# A helical minibinder against DNA polymerase III subunit chi

The starting design was a 65-residue minibinder whose three helices all lay against the chi subunit of DNA polymerase III from Pseudomonadota. The structures and outcomes described here were computed from a model and, though plausible, were never measured.

Target sequence: MTQVDFYILDDKARINRYSLACRLTEKIYHQGRRVFIHTVSADEARHMERLLWTFRQGSFIPHGLLGSADATTTPVIIGSSGDAGEEQDVLINLAPEVPNFFSRFSRVAELIDREPEVKRSGRERFRFYRNRGYPMNTHNIDL

Starting binder sequence: MSLSEMSREEALRELIRRIRAFQSALRREERLSPERAAAVKRELNRDAVELVRRYGHAEVRRYAQ

This is the structural model for those sequences.
């Protein structure tokens, strides 16, 4: 059954949800797992793709965009549509809505920062999972 | 010289050196054609995946510090 983890950045945090996504991806990748990052738009997917290259000096996480990257050899895939290919391990959700394919994943990480619209949509996503009985944890982040 | 022809330490150090060079180019907004940048990304992705396959995440991560 999908495990849902909410990561909530403190309003005083110096990073945003995109930087948090990079840090989580790095951690999960080094545990030997696969990551699918879901974004709301192609622009946001390109932003994440670029950010993963530069967010930490010397850090390297093999990654690419869904449809461009060879999924058989790329452990981190970034998408912006209703499609996650054949990914089933860890989903990081940066979109305002829960994607229709979320339940195929072993784990979903929901990222919330101080932006009011992100907080509003985040509360709706939290209720979505809670009302359906998914196991949930909440992590308060003050980086 | 291909990373496959190097010793473990040489290959890992060279991969990190290439990654850092590419990161610097991206941060400086150096004029890379989209095609050249894509080719470099594919090469770095492939090489890193192969070195992780050979030596494991812990070893590769040690050189990325």

In helix 1 of the binder, I19 rested on target F60, F22 and L26 lay against target W53, and Q23 hydrogen-bonded to the target backbone at W53 and along the following loop. In helix 2, K41 formed a salt bridge with target E49, L44 and A48 met target F60, and N45 bonded to the backbone of target H63. Helix 3 placed H57 and R61 against target H30.

Each design was made from, and compared with, the best design so far, called the parent. Substitutions always refer to the binder, and target residues are marked as such.

## The surface around target W53 and F60

K41->Y with V49->I produced far looser predicted binding than the parent. Tyrosine could not supply the charge that lysine had offered target E49, while isoleucine added bulk where valine had met target P62. The variant could not be placed reliably on the target, however, so the cause remained uncertain.

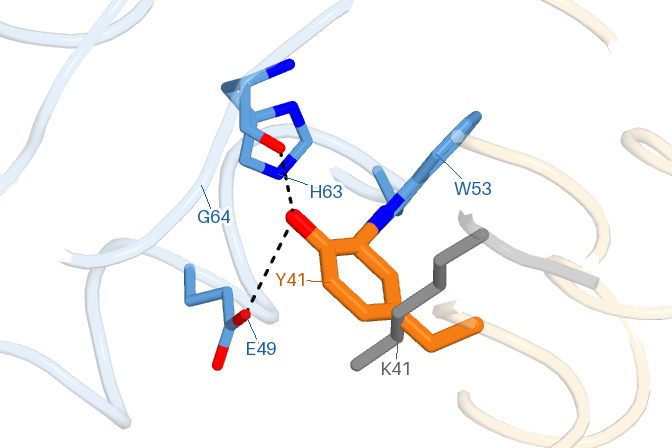
K41->Y beside target E49, W53 and H63, with the old side chain in gray, the new one in orange and target residues in blue. In every panel, a dashed line is a polar contact in that particular model; the text goes by what most predictions agree on, which may be fewer bonds.

The variant carrying I19->M and A48->W seemed, in the model, to bind less strongly than the parent. Methionine kept target F60 and reached target G58, while tryptophan lay on target F60 and P62 and hydrogen-bonded to target Y29. Binder Q23 lost its bond to the backbone of target R56, so the extra bulk may have disturbed the fit nearby.

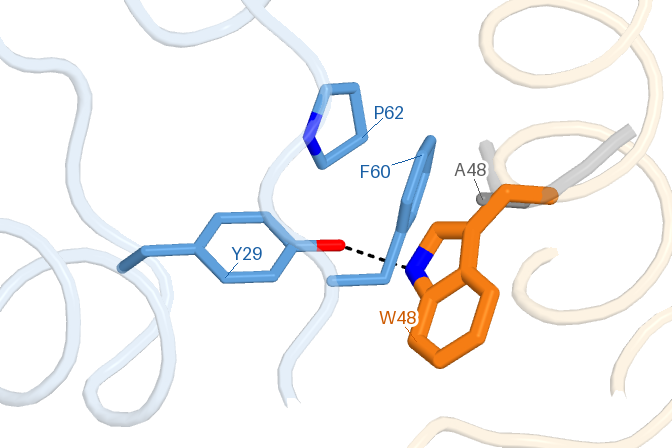
A48->W with target Y29, F60 and P62.

According to the prediction, A64->H made the binder better at holding the target. Alanine had only grazed the target loop, whereas histidine settled against target H30, S59 and F60, hydrogen-bonding to H30 and the F60 backbone. It probably filled an underused space, and the substitution was carried forward.

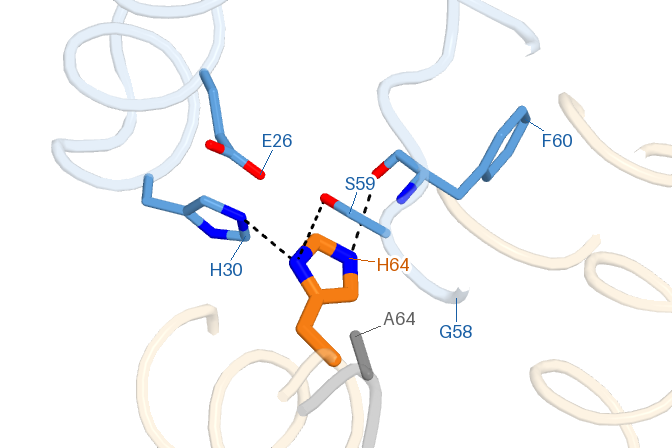
A64->H with target H30, S59 and F60.

Predicted binding under L44->R and V49->A was improved. Arginine exchanged leucine's nonpolar contacts with target W53 and F60 for a hydrogen bond to the backbone of target H63, and position 49 moved from target P62 to T73. Binder N45 also gained a bond to target T74. A long hydrogen-bond donor may have suited this exposed backbone, although neither substitution could be credited alone. Both joined H64 in the parent.

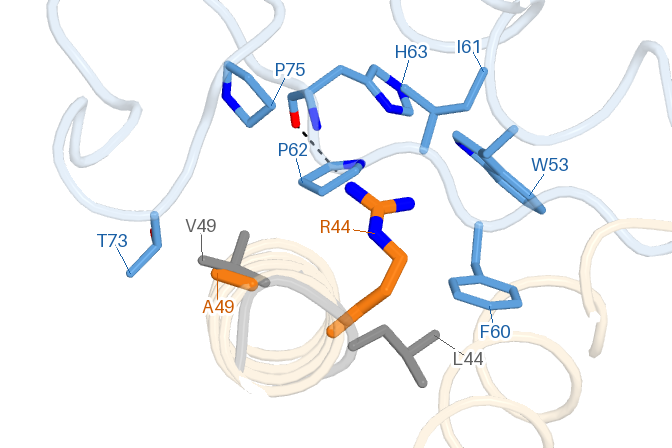
L44->R and V49->A with target W53, F60, P62, H63 and T73.

## Along the target backbone from S59 to H63

With Q23->N and Q65->L introduced, the model left the parent as by far the better binder. The shorter asparagine kept the bond to the backbone of target S59 but lost target F60, which the new terminal leucine now touched. Binder R44 also lost its backbone bond. Reduced reach at position 23 was one possible cause.

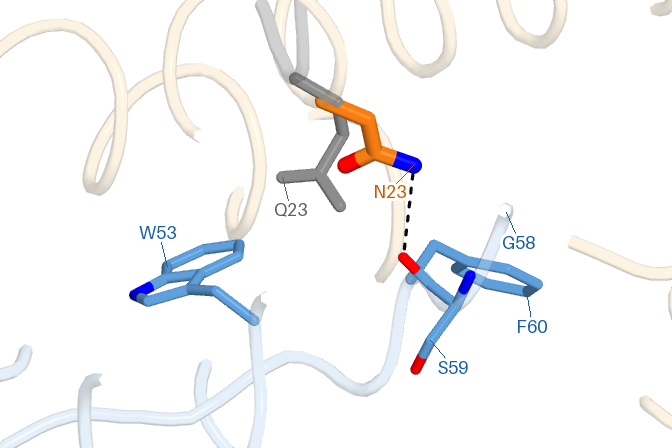
Q23->N with target W53, S59 and F60.

R44->K left computed binding essentially where it was. Lysine bonded to the backbone of target I61 in place of H63, suggesting that either long, positively charged donor could serve this stretch. The parent kept arginine.

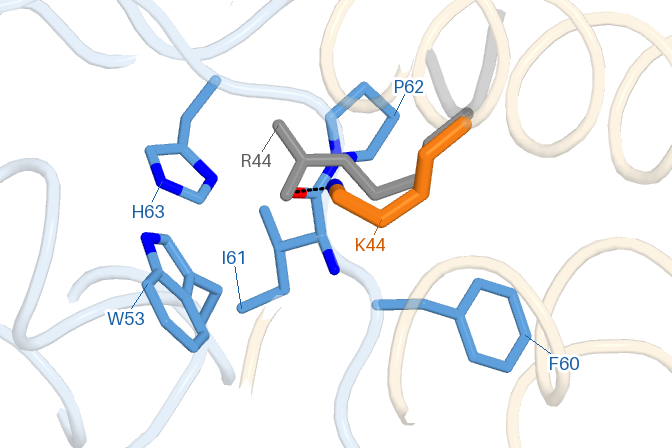
R44->K with target I61, P62 and H63.

Compared with the parent, N45->S with A48->I gave much looser modelled binding. Asparagine had rested on target P62 and bonded to target T74 and the H63 backbone, whereas serine merely brushed target W53. Isoleucine added contact with that tryptophan, but the binder shifted. Serine was probably too short to maintain the polar network.

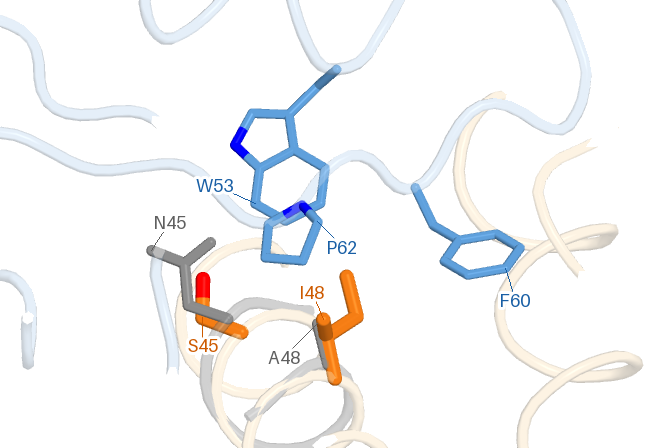
N45->S and A48->I with target W53, F60 and P62, the old binder superposed on the new pose.

The A48->I and H64->L variant appeared in the prediction to bind far less strongly than the parent. Isoleucine met the same target residues as alanine, F60 and P62. Leucine kept target F60 but gave up the bond to its backbone and the contacts with target H30 and I61. Binder R44 lost its backbone bond too, and these polar losses may have mattered.

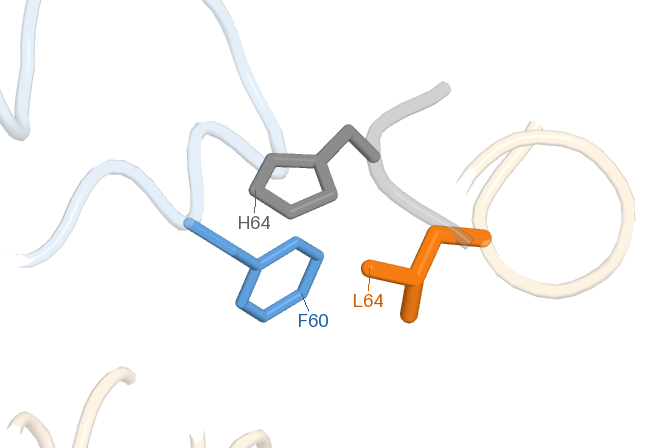
H64->L with target F60, the old binder superposed on the new pose.

By the model's account, H64->L alone made the binder much worse at holding the target. Leucine only skimmed target H30, G58 and F60, while binder R44 and N45 lost their bonds to target H63 and T74, respectively. In this parent, apparently, nothing replaced the histidine as a polar anchor on that side of the interface.

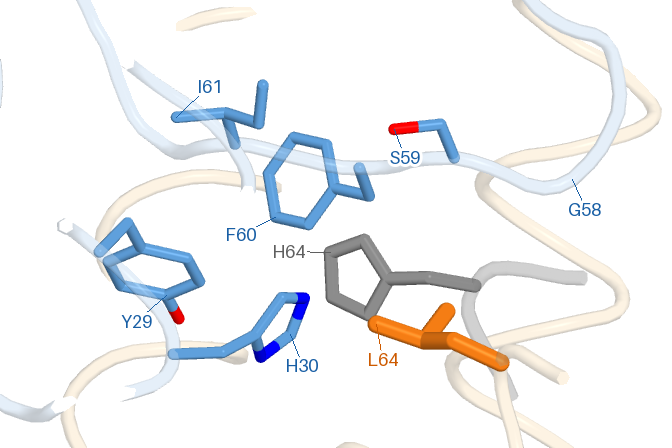
H64->L with target H30, G58, F60 and I61.

Computed binding under N45->S and A48->S was impaired. Serine again failed to reproduce the hydrogen bonds of N45, and position 48 kept target F60 but lost target P62. The binder shifted, as in the other design containing S45, which suggested that asparagine helped to position helix 2.

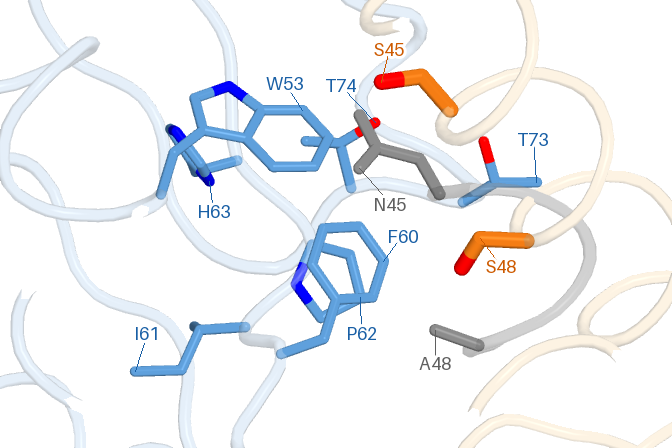
N45->S and A48->S with target F60, P62, H63 and T74.

## The flanks near target H30, E49 and Q57

When R20->A and R61->N were made together, the parent remained much the stronger predicted binder. Alanine removed the bond from R20 to the backbone of target G58. Asparagine gained hydrogen bonds to target H30, but these apparently did not offset that loss and the contacts surrendered elsewhere with target W53 and F60.

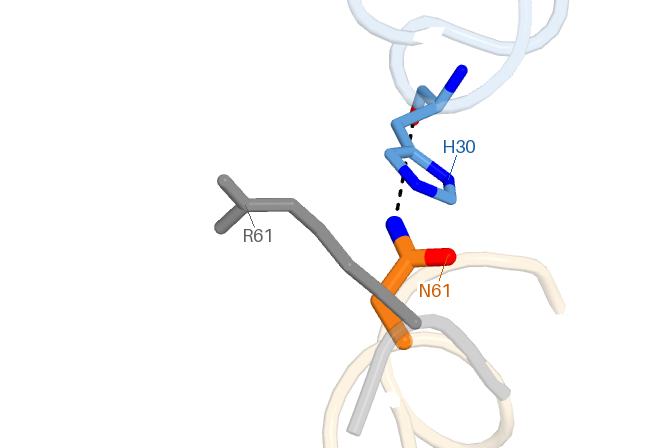
R61->N with target H30.

R27->N pushed predicted binding sharply downward. Arginine had lain along target W53 and bonded to the backbone of target Q57, whereas asparagine scarcely reached the surface. Binder H64 also lost its backbone bond. The position seemed to need arginine's combination of a long aliphatic stem and a polar tip.

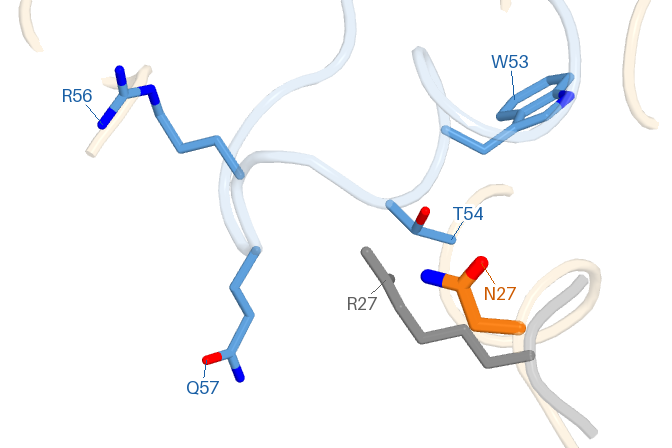
R27->N with target W53, T54 and Q57.

H57->L produced far looser computed binding than the parent. Histidine had fitted against target Y29, H30 and G32 and bonded to the Y29 backbone. Leucine instead met target I61 as the binder shifted, implying that the polar ring had helped to seat helix 3.

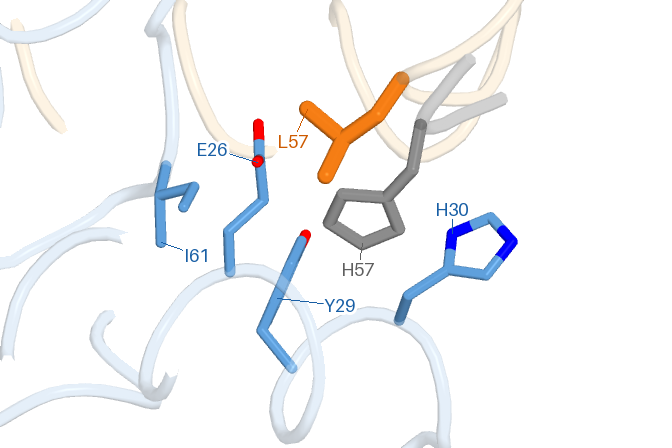
H57->L with target Y29, H30 and I61, the old binder superposed on the new pose.

The R20->Q and K41->Q variant seemed, as modelled, to bind much less strongly than the parent. Q20 touched target G58 without bonding to its backbone. Q41 hydrogen-bonded to target E49 and the H63 backbone but could not form a salt bridge. Neutral amides were apparently poor replacements at one or both positions.

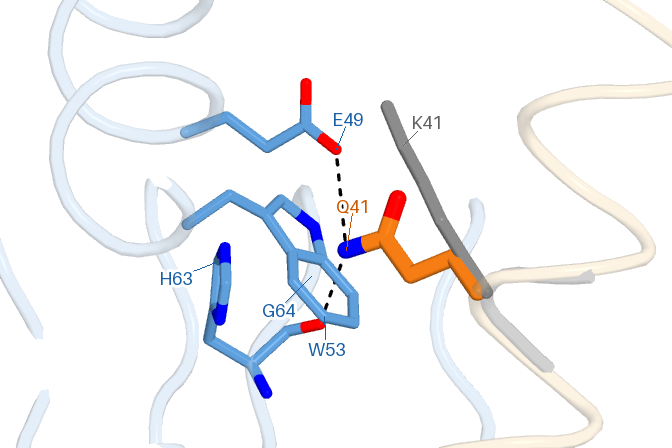
K41->Q with target E49, W53 and H63.

According to the prediction, Q23->M with R27->F made the binder far worse at holding the target. Methionine lay on target W53 and phenylalanine only grazed target R50, while the bonds to the backbone of target S59 and Q57 disappeared. The nonpolar pair probably left this loop without suitable partners.

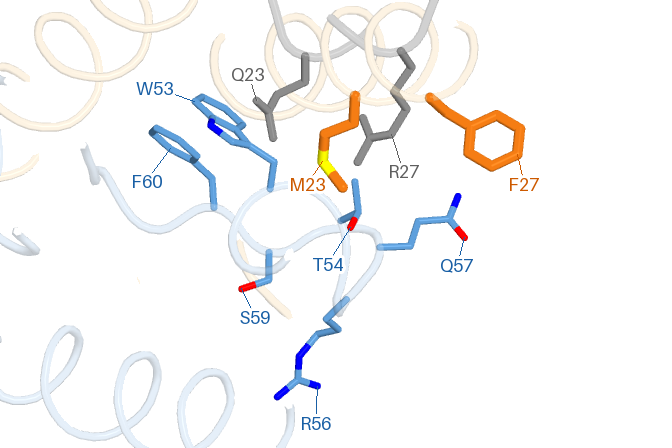
Q23->M and R27->F with target W53, Q57, S59 and F60.

## The rings of target Y29 and F60

Modelled binding under V52->H and H64->L was improved. Valine had hardly reached target Y29, whereas H52 hydrogen-bonded to it and lay against both it and target F60. L64 rested on target G58 and F60, and binder R44 gained a salt bridge with target E49. Since H64->L alone had been strongly unfavorable, V52->H made the difference, perhaps by providing a replacement polar anchor. Both substitutions were carried forward.

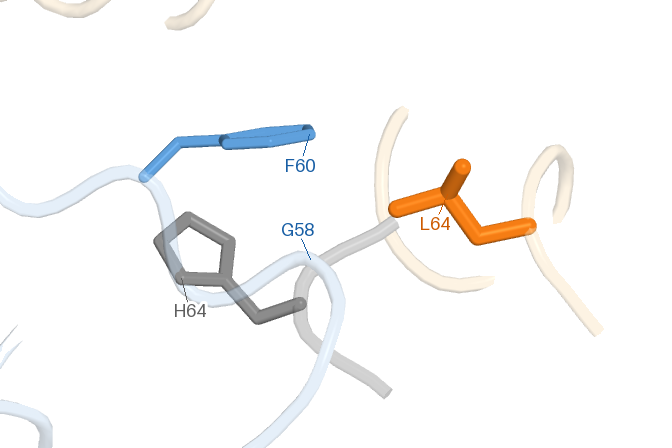
H64->L with target G58 and F60, the old binder superposed on the new pose.

With I16->L in place, the new parent was still predicted to be the better binder. Both isomers touched target F60, so the local contact did not explain the result. The change in branching may have acted indirectly, since binder L26 and R27 left target W53 and binder R44 lost its salt bridge.

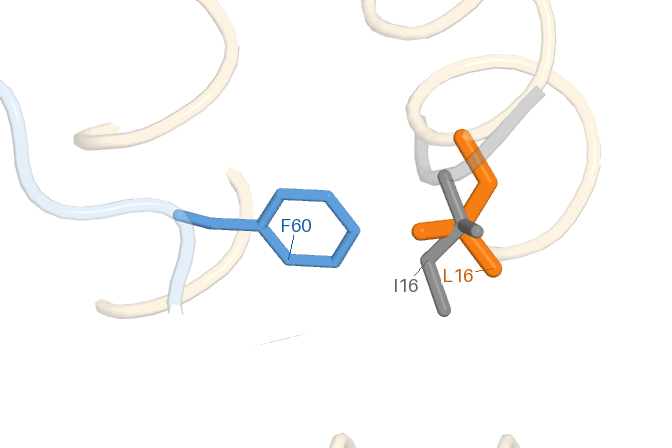
I16->L with target F60.

## The interface as a whole

The best design carried L44->R, V49->A, V52->H and A64->L relative to the start. It was predicted to bind far better than the starting design, and its interface was modelled with confidence.

Final binder sequence: MSLSEMSREEALRELIRRIRAFQSALRREERLSPERAAAVKRERNRDAAELHRRYGHAEVRRYLQ

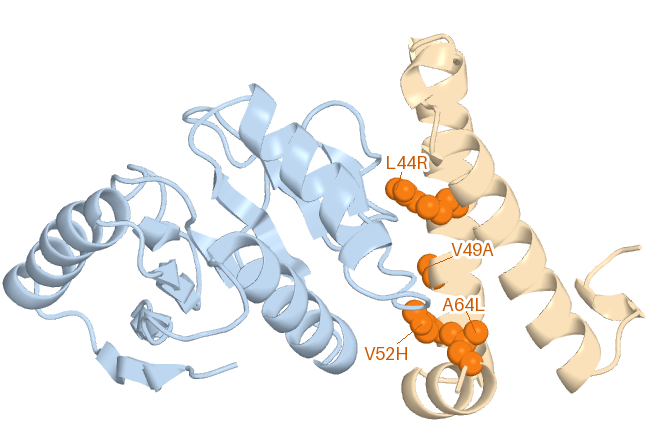
The final complex, with the target in pale blue, the binder in pale orange and side chains that differ from the start as orange spheres.

The predictions favored a binder that surrounded target F60 with nonpolar side chains, here I16, I19, A48, L51, V60 and L64, and covered target W53 with Q23, L26 and the long R27. Around this center they favored polar groups with sufficient reach: K41 for target E49, arginine or lysine at 44 and asparagine at 45 for the target backbone from I61 to H63, and histidine at 57 for target Y29 and H30. That last patch also favored a further histidine, at binder position 52 or 64.

The predictions disfavored shortening R27, placing leucine at 16 or 57, and removing H64 without supplying H52. Designs that replaced R20, Q23, K41 or N45, or enlarged A48, also fared worse, although each of these changes came paired with another. Overall, the model favored keeping the salt bridge and polar anchors around the target's aromatic patch over simply adding bulk to it.